Side-chain swaps in a minibinder for the serine hydrolase FSH

The target is the flowering-plant serine hydrolase FSH, or possibly one domain of it: MEGREEKKRMKILCLHGFRTSGSFFKKQISKWDPIFASFDMDFPNGLFPAGGKSELEGFFPPPYYEWFQFDKDFTEYTNLEECIAYLCDYITNNGPFDGFLGFSQGATLSALLLGYQAQFRDPSICQIAYEKPIKVKSVHFIGDKDWLKLPSEELATAFDNPLVIRHPQGHVVPRLDVVAVEKLRNWTREILESTSDLLNHECGQVKQQKEAEDMAEEEAKKSAAESTQSVEGQVVEQVLA

The starting design is a minibinder of 67 residues: MYVRATVERDGNRYYVRAYAYDDDGTLLDSMEFEVYAEDDDDDDDVYVEIIQEVLGFPEYALFKRNR

Here is the predicted structure of the unmutated complex.
């Protein structure tokens, strides 16, 4: 079926920021849609309803969600393991996915899942997700006025050879200027070309354990555990919550 | 915690003042900023810009979860 009459579009799992939603995130990146026209984008909602009240809900309708909760020092996280388990199941049931797009806590989750996936063959677990560089292509948007700028820079260093695109705004999904658009368009083009080559070579890859709720099925037929395809393309928007 | 906001529009400029309160009504913090609508923006585009600026405010993001 694959590659017969229709070209398979890369499927991207899009993880929204703290206290927003899939539909909110879709709107946040809507001005980027022409660049991503070749992608199939999926915008699930976080597992936990957001607390609190807001007159801002009159501007964009609820509901809003959280993936996990954190303290102000980012030293304790609540519901993170449940969130990861949910997302692994989601990927298994709604995949295959070829990459991630994340904002804020969604970007953190994207990186964690990629590092976790590389080591998931061993049941122990997420605390080692970042011990090795994440060997996937990545692009990171870092705001000059973002109070989380330093954590965002640190997250980018978890990836092998990351592309960093800076913008002058704060902790937001930015509107991209002409230079940033061109960089992202070129990066995306390279990803699409590399992925097309990989899909042509997927025959004969070692079939790894598949019920291990990961994206390895289509993203990298064999590589979820450790030997991720070096040319597998992924889009990660990087802002830490 | 809850947030209240006022929005003043002048042409394509939206001037926003946002106020964060605890559940008892005590003001925790406030912010003000501007958002400029582009020619191809619909109302939701502008509102998403406004909301993401407020949600990116440290007091909203860092408000104590477990008391």
């Amino acid at each position: 079926m694959e590659g017969r009459e229709e070209k398979k579009r890369m499927k991207i799992l899009c993880l929204h920021g703290f206290r927003t939603s899939g539909s909110f995130f879709k709107k946040q990146i809507s001005k980027w849609d022409p660049i991503f026209a070749s992608f199939d984008m999926d915008f699930p909602n976080g597992l936990f309803p957001a607390g609190g009240k807001s007159e801002l809900e009159g501007f964009f309708p609820p509901p809003y969600y959280e993936w996990f909760q954190f303290d102000k020092d980012f030293t304790e996280y609540t519901n993170l393991e449940e969130c990861i388990a949910y997302l692994c199941d989601y990927i298994t049931n709604n995949g295959p996915f070829d990459g991630f797009l994340g904002f804020s806590q969604g970007a953190t989750l994207s990186a964690l899942l990629l590092g976790y996936q590389a080591q998931f063959r061993d049941p122990s677990i997420c605390q080692i997700a970042y011990e090795k560089p994440i060997k996937v292509k990545s692009v990171h948007f870092i705001g000059d006025k973002d109070w989380l700028k330093l954590p965002s820079e640190e997250l980018a260093t978890a990836f092998d050879n990351p592309l960093v695109i800076r913008h002058p705004q704060g902790h937001v999904v930015p509107r991209l200027d002409v230079v940033a658009v061109e960089k992202l368009r070129n990066w995306t083009r390279e990803i699409l070309e590399s992925t097309s080559d990989l899909l042509n070579h997927e025959c004969g890859q070692v079939k790894q354990q598949k019920e291990a709720e990961d994206m390895a099925e289509e993203e990298a037929k064999k590589s979820a555990a450790e030997s991720t395809q070096s040319v597998e393309g992924q889009v990660v928007e990087q802002v830490l919550a | 915690m809850y947030v209240r906001a006022t929005v003043e529009r002048d042409g394509n400029r939206y001037y926003v003042r946002a106020y964060a309160y605890d559940d008892d009504g005590t003001l925790l913090d406030s912010m003000e900023f501007e958002v400029y609508a582009e020619d191809d923006d619909d109302d939701d585009d502008v509102y998403v810009e406004i909301i993401q600026e407020v949600l990116g405010f440290p007091e909203y993001a860092l408000f104590k979860r477990n008391r």

The target's site combines a basic patch (Lys27, Lys31, Arg175), a hydrophobic surface (Phe24, Leu56, Phe59, Phe60) bordered by Glu55, and an aromatic patch (Phe74, Trp147). The binder's first helix and the acidic loop before it cover the basic and hydrophobic regions. Its first strand runs beside target Lys53 and Glu55, and its second helix reaches the aromatic patch.

None of these binders has been made or assayed, so all structures and outcomes are predictions. Each mutant is built from and compared with the current lead, meaning the best design so far.

The first swap is Asp44→Glu, in the binder's first helix, where the aspartate only grazes target Lys27. The mutant comes out ahead in the prediction and becomes the current lead. Glu44 lies against Lys27 and forms a salt bridge, probably because the extra methylene brings its carboxylate within reach. The binder also shifts, gaining strand contacts and losing some near the end of the first helix.

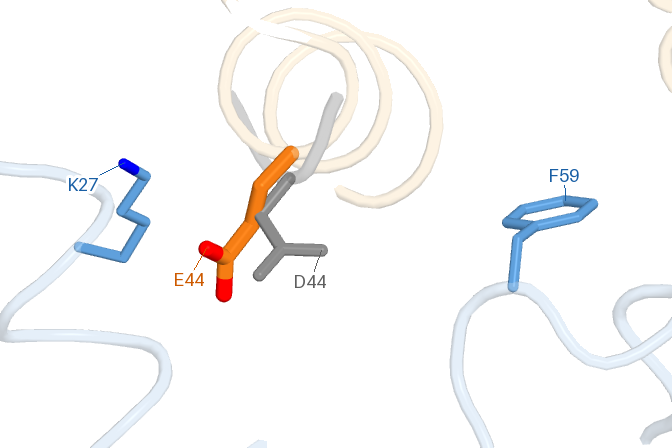
Binder Asp44→Glu, with the old side chain gray, the new one orange, and target Lys27 and Phe59 blue. Each close-up shows one of several predicted models, with close polar atoms joined by dashes; the description keeps to bonds found in a majority of the models.

Next come Arg4→Thr, Phe63→Glu and Arg65→Leu together. Arg4, on the first strand, forms a salt bridge with target Glu55. In the second helix, Phe63 rests on target Trp147, while Arg65 has no steady partner. The calculation strongly disfavors this mutant. Thr4 still touches Glu55 but loses the charge pairing, and Glu63 sets a carboxylate against the tryptophan ring. Either change could be costly.

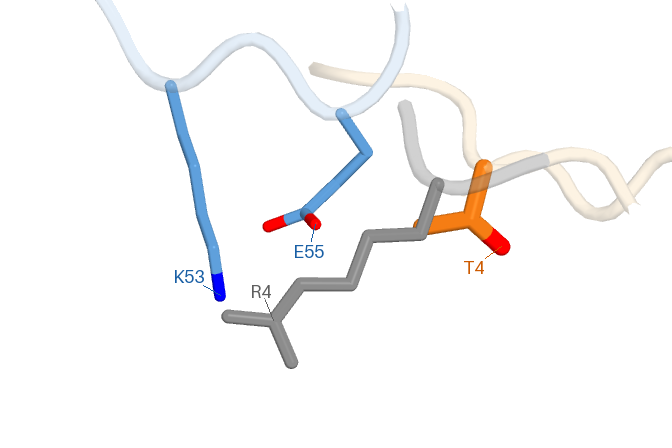
Binder Arg4→Thr beside target Lys53 and Glu55.

Another mutant combines Ala5→Pro in the first strand, Tyr47→Asn in the first helix and Tyr60→Arg in the second. Ala5 shares a backbone hydrogen bond with target Glu55, Tyr47 leans on target Phe59, and Tyr60 on target Trp147. By the model, this design is more likely to bind, and all three swaps enter the current lead. Pro5, which has no amide hydrogen to donate, now sits against Phe59. Asn47 touches the same residue and hydrogen bonds to its backbone, while Arg60 stays on Trp147. A better fit around Phe59 may be the reason, but the pose moves and no swap is tried alone.

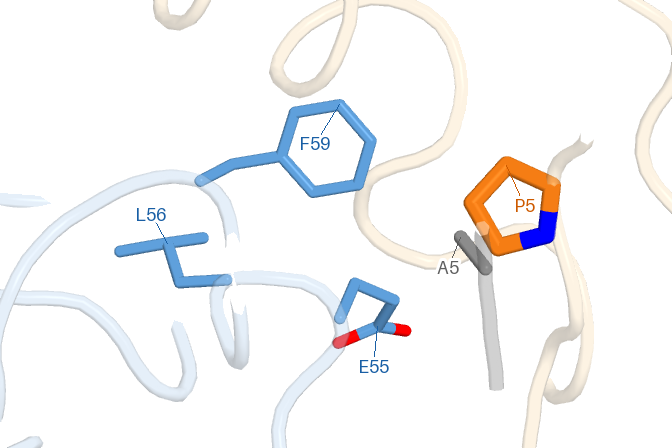
Binder Ala5→Pro with target Glu55, Leu56 and Phe59.

Gly56→Ser adds a side chain in the loop between the binder's helices, where the glycine backbone hydrogen bonds to target Glu55. The swap is predicted to be tolerated, without benefit, and is not kept. Ser56 bonds to target Trp147 instead, while binder Glu44 loses its salt bridge, so gains and losses may cancel.

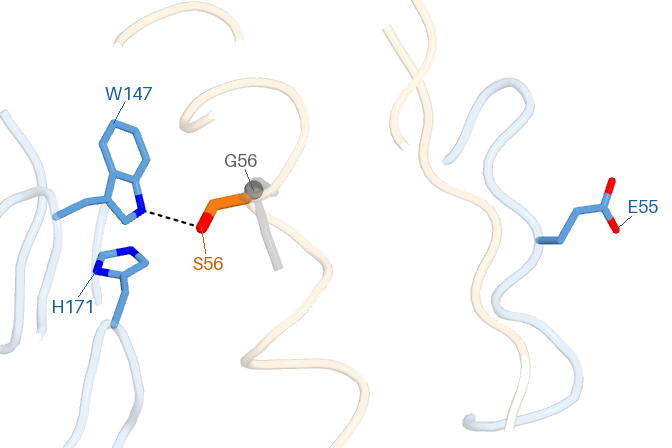
Binder Gly56→Ser among target Glu55, Trp147 and His171.

Glu44→Trp replaces the glutamate that pairs with target Lys27 and by now also touches target Phe60. The mutant comes out behind in the prediction. The indole spreads over target Lys27, Phe60 and Pro61 but cannot form a salt bridge, which suggests that complementary charge is worth more here than added surface.

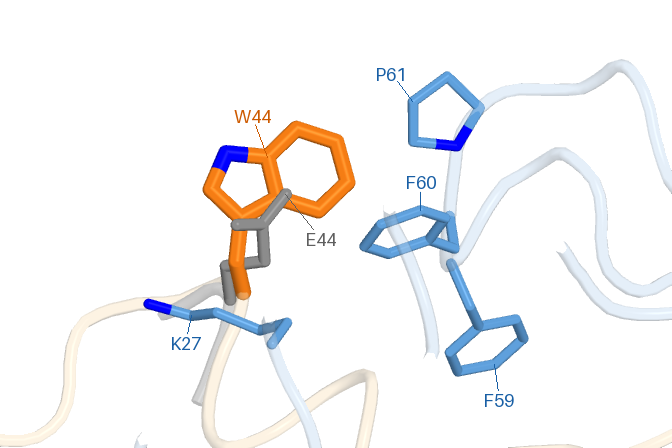
Binder Glu44→Trp with target Lys27, Phe59, Phe60 and Pro61.

In the acidic loop, Glu38→Asp shortens a side chain that lies along target Arg175 and pairs with its charge. The calculation has no real preference, and Glu38 stays. Asp38 gives up the packing but retains the salt bridge, so either length of acid seems to serve.

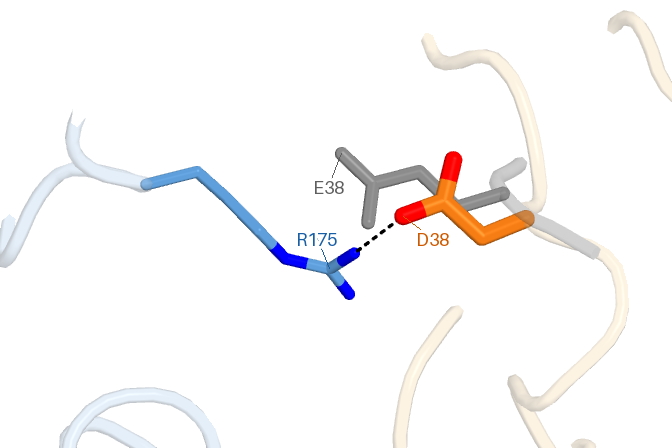
Binder Glu38→Asp next to target Arg175.

Leu62→Met alters a second-helix residue that has no lasting contact with the target in the current lead. The swap is predicted to be advantageous and is carried forward. Met62 merely brushes target Lys72, while binder Leu55 moves from target Thr20 to Phe103. That more hydrophobic partner may help, though the methionine's own contact does little to explain the gain.

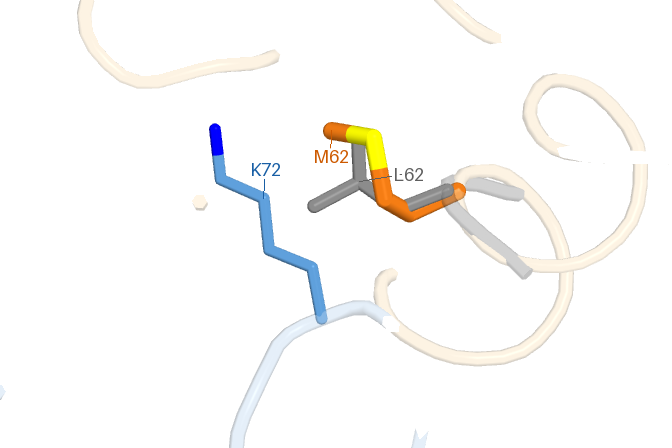
Binder Leu62→Met near target Lys72.

At the start of the second helix, Phe57→Ser removes a ring that only skims target Glu55. The model finds this mutant less likely to bind. Ser57 has no stable target contact, and the binder settles in a different position. The phenylalanine may support the binder's own fold, in which case it could matter without contributing much interface.

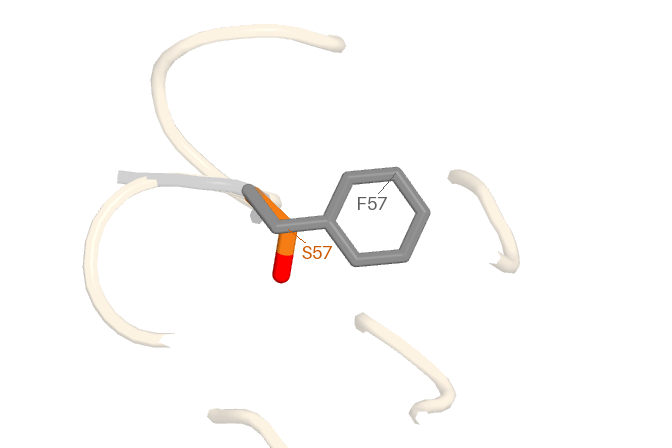
Binder Phe57→Ser, with no target residue close enough to draw.

Glu53→Asp shortens a first-helix residue that hydrogen bonds to target Gln169 and touches target Val172. The swap is predicted to be severely damaging. Asp53 keeps the Val172 contact but loses the hydrogen bond, and binder Leu55 leaves target Phe103. Since the charge is unchanged, reach is the likely issue. The same shortening costs essentially nothing at binder position 38, so how conservative a swap is depends on its setting.

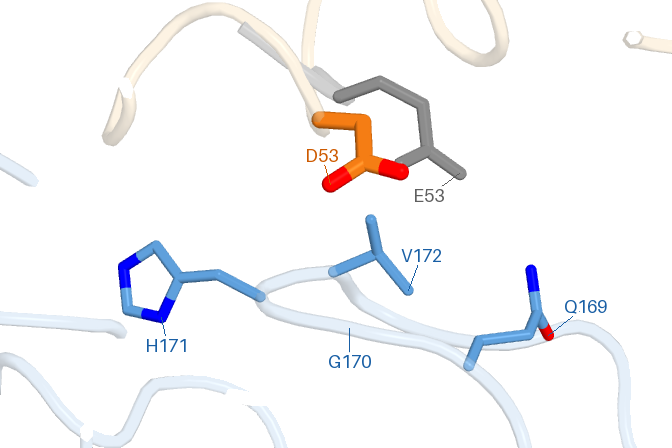
Binder Glu53→Asp facing target Gln169, Gly170, His171 and Val172.

Arg4→Lys changes a strand residue that no longer holds on to the target in the current lead. The two designs come out about level in the prediction, and Arg4 remains. Lys4 finds no steady partner either, so a similar outcome is reasonable for this exchange of positive side chains.

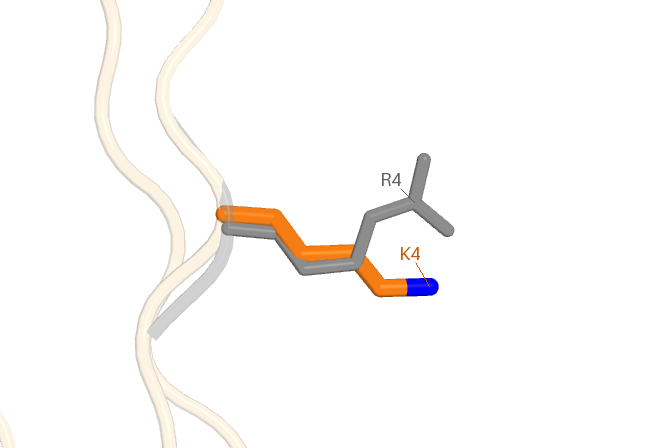
Binder Arg4→Lys, with no target residue within drawing distance.

Ile51→Val, Gly56→Ser and Asn66→Ala are made together. In the first helix, Ile51 nestles among target Phe24, Glu55, Leu56 and Phe59. The Gly56 backbone bonds to target Glu55, and Asn66, in the second helix, just reaches target Asp73. The calculation disfavors the combination. In a shifted pose, Val51 loses Glu55, Ser56 turns to target Trp147 and His171, and Ala66 grazes target Phe74. Valine may fill the hydrophobic surface less well, but its effect is not isolated.

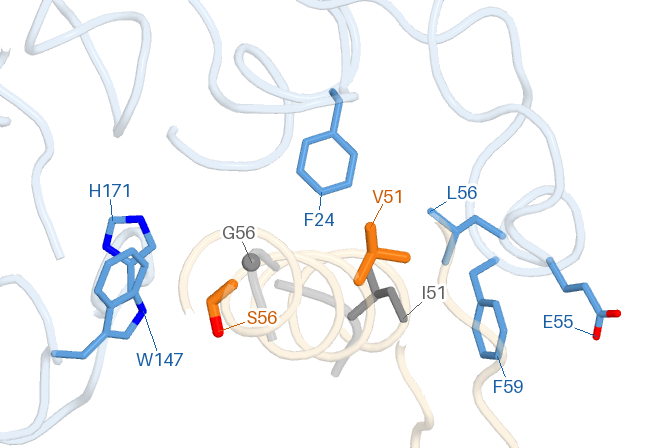
Binder Ile51→Val and Gly56→Ser with target Phe24, Glu55, Leu56, Phe59, Trp147 and His171.

The next mutant carries Asp41→Val, Asn47→Trp and Glu59→Lys. Asp41, in the acidic loop, forms salt bridges with target Lys31 and Arg175, and Asn47 bonds to the backbone of target Phe59. Binder Glu59, in the second helix, lies on target Phe74 and Trp147, near the like charge of target Glu55. This mutant falls far behind in the prediction. The model cannot place it reliably, so no new contacts can be read. Lost polar bonds or added bulk may outweigh any relief of charge repulsion.

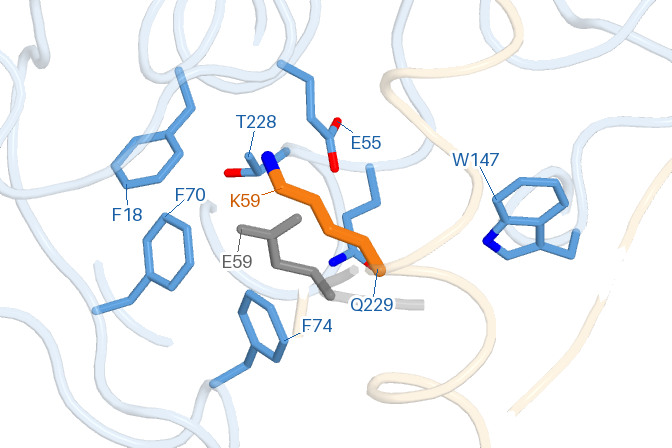
Binder Glu59→Lys with nearby target residues, including Phe18, Glu55, Phe70, Phe74 and Trp147.

Gly56→Ser is now tried alone in the lead containing Met62, where the glycine backbone still bonds to target Glu55. The calculation rates it about the same, and glycine is retained. Ser56 touches target Phe18 and hydrogen bonds to target Trp147, perhaps offsetting lost contacts with Glu55. This points toward Ile51→Val, Asn66→Ala or their combination with serine as the source of that earlier mutant's decline.

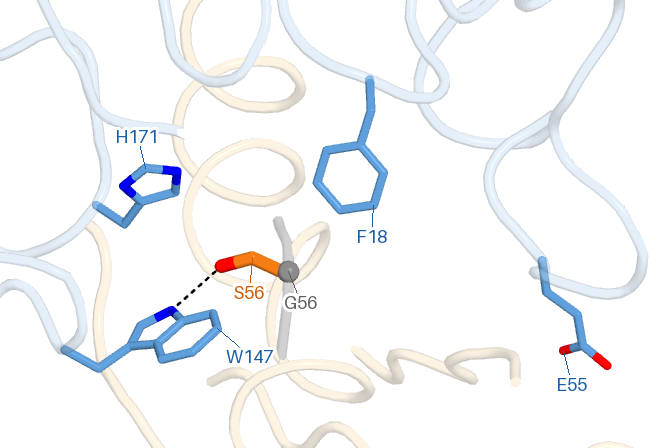
Binder Gly56→Ser amid target Phe18, Glu55, Trp147 and His171.

Asp41→Trp puts a large ring in place of the loop acid that bridges target Lys31 and Arg175. It is predicted to be tolerated, and the current lead is unchanged. Trp41 hardly reaches Arg175, and neighboring loop acids lose salt bridges too, but binder Glu49 gains one with Lys31. The acidic cluster appears to have some redundancy, so losing the Asp41 charge is unlikely by itself to explain the mutant containing Asp41→Val.

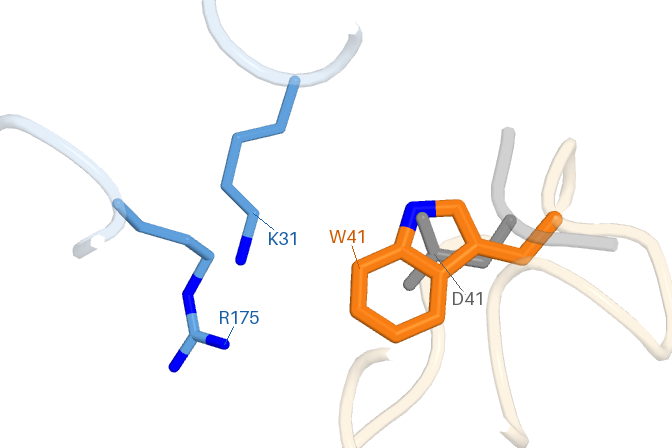
Binder Asp41→Trp beside target Lys31 and Arg175.

Pro5→Leu, Glu38→Gln and Glu44→Lys replace a proline resting on target Phe59 and the acids paired with target Arg175 and Lys27, respectively. The mutant is less likely to bind, by the model. Leu5 keeps the Phe59 contact and adds a backbone bond to target Glu55, while Gln38 holds Arg175 through a hydrogen bond. Lys44 scarcely meets target Lys27 and Phe60. Charge reversal beside Lys27 is a plausible cause that fits the other swaps at position 44, although its companions may contribute.

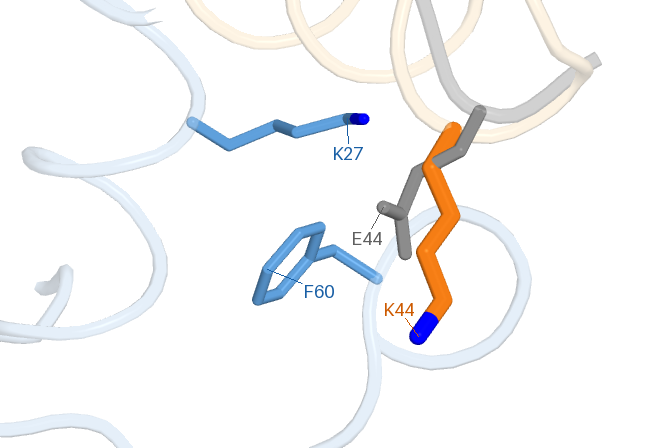
Binder Glu44→Lys with target Lys27 and Phe60.

Ile50→Val trims a first-helix side chain that sits against target Phe59. The swap is predicted to be damaging. Val50 still meets the ring, but binder Val54 and Leu55 lose contact with target Glu55, and Leu55 trades target Phe103 for Leu56. A small loss of volume seems to disturb packing farther along the chain.

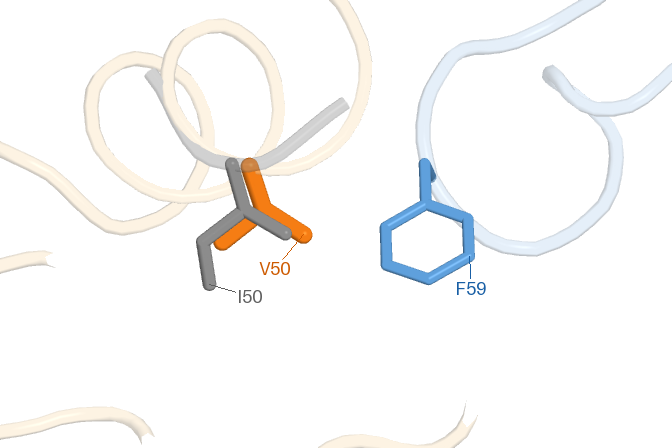
Binder Ile50→Val against target Phe59.

Val54→Lys introduces a positive charge at the end of the first helix, where the valine touches target Glu55. The calculation disfavors it heavily and gives no dependable placement for the binder. Although a nearby acid might seem a good partner for lysine, the long charged chain may not fit where a compact nonpolar one does.

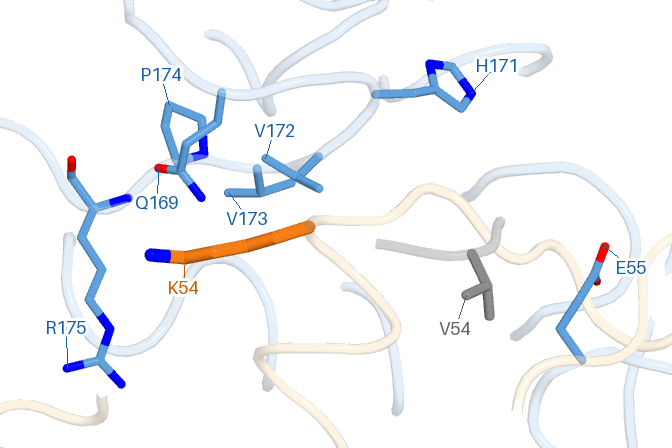
Binder Val54→Lys, laid onto the current lead's pose, with target residues including Glu55, Gln169, His171 and Val172.

Ile51→His, Glu53→Ser and Phe63→Tyr affect both helices. Ile51 sits on the target's hydrophobic surface, Glu53 bonds to target Gln169, and Phe63 lies against target Phe74 and Trp147. By the model, this mutant is far less likely to bind. Its position on the target is too uncertain to assign contacts. A polar ring at 51 and a short side chain at 53 are both suspects, and the added hydroxyl at 63 cannot be excluded.

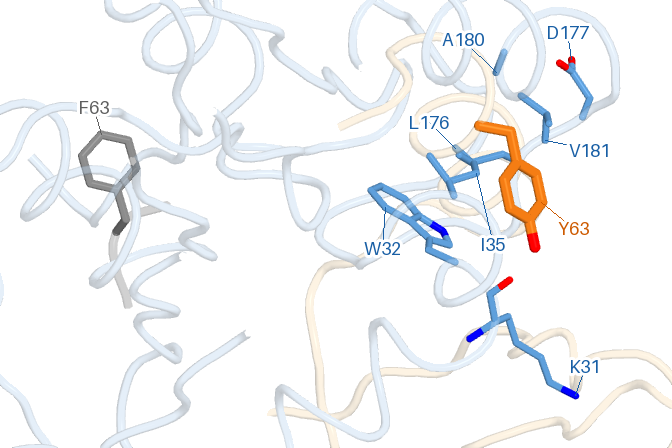
Binder Phe63→Tyr, laid onto the current lead's pose, with target residues including Lys31, Trp32, Ile35 and Leu176.

The best design overall carries Ala5→Pro, Asp44→Glu, Tyr47→Asn, Tyr60→Arg and Leu62→Met. It comes out far ahead of the start in the prediction, and its interface is modelled with confidence.

Its sequence is: MYVRPTVERDGNRYYVRAYAYDDDGTLLDSMEFEVYAEDDDDDEDVNVEIIQEVLGFPERAMFKRNR

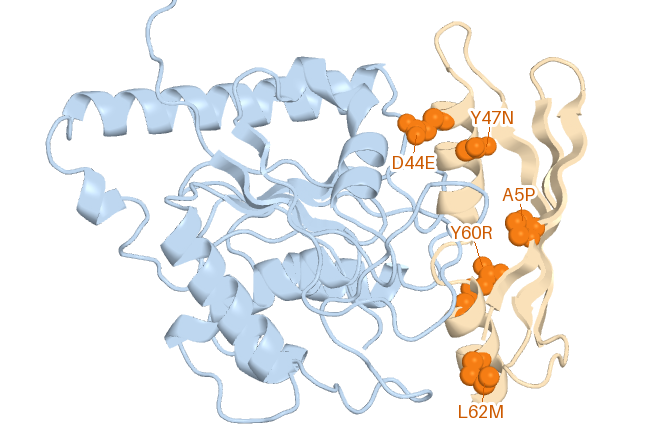
The whole final complex, with the target pale blue, the binder pale orange, and side chains that differ from the start as orange spheres.

Opposite target Lys27, Lys31 and Arg175, the predictions favor an acidic surface, supplied by binder positions 38, 40, 41, 42, 44, 45 and 49. Glutamate is the preferred residue among those tried at 44, whereas 38 accepts either acid and 41 tolerates tryptophan. Binder position 53 favors glutamate, apparently for its reach to target Gln169. Beside it, binder Gln52 hydrogen bonds to target Gln28 and the Val173 backbone, though it is never varied.

On the target's hydrophobic surface and its rim, the favored design keeps binder Val48, Ile50, Ile51 and Val54, with Leu55 reaching target Phe103. Binder Pro5 and Asn47 meet target Phe59, and binder Glu59, Arg60 and Phe63 cover the aromatic patch, although the evidence for these positions comes only from combined swaps. Binder Phe57 and Met62 are favored despite little direct contact.

The predictions argue against shortening binder side chains 50, 53 or 57, giving up the acid at 44, or placing lysine at 54. More tentatively, they discourage smaller or more polar residues at 51 and more polar ones at 63.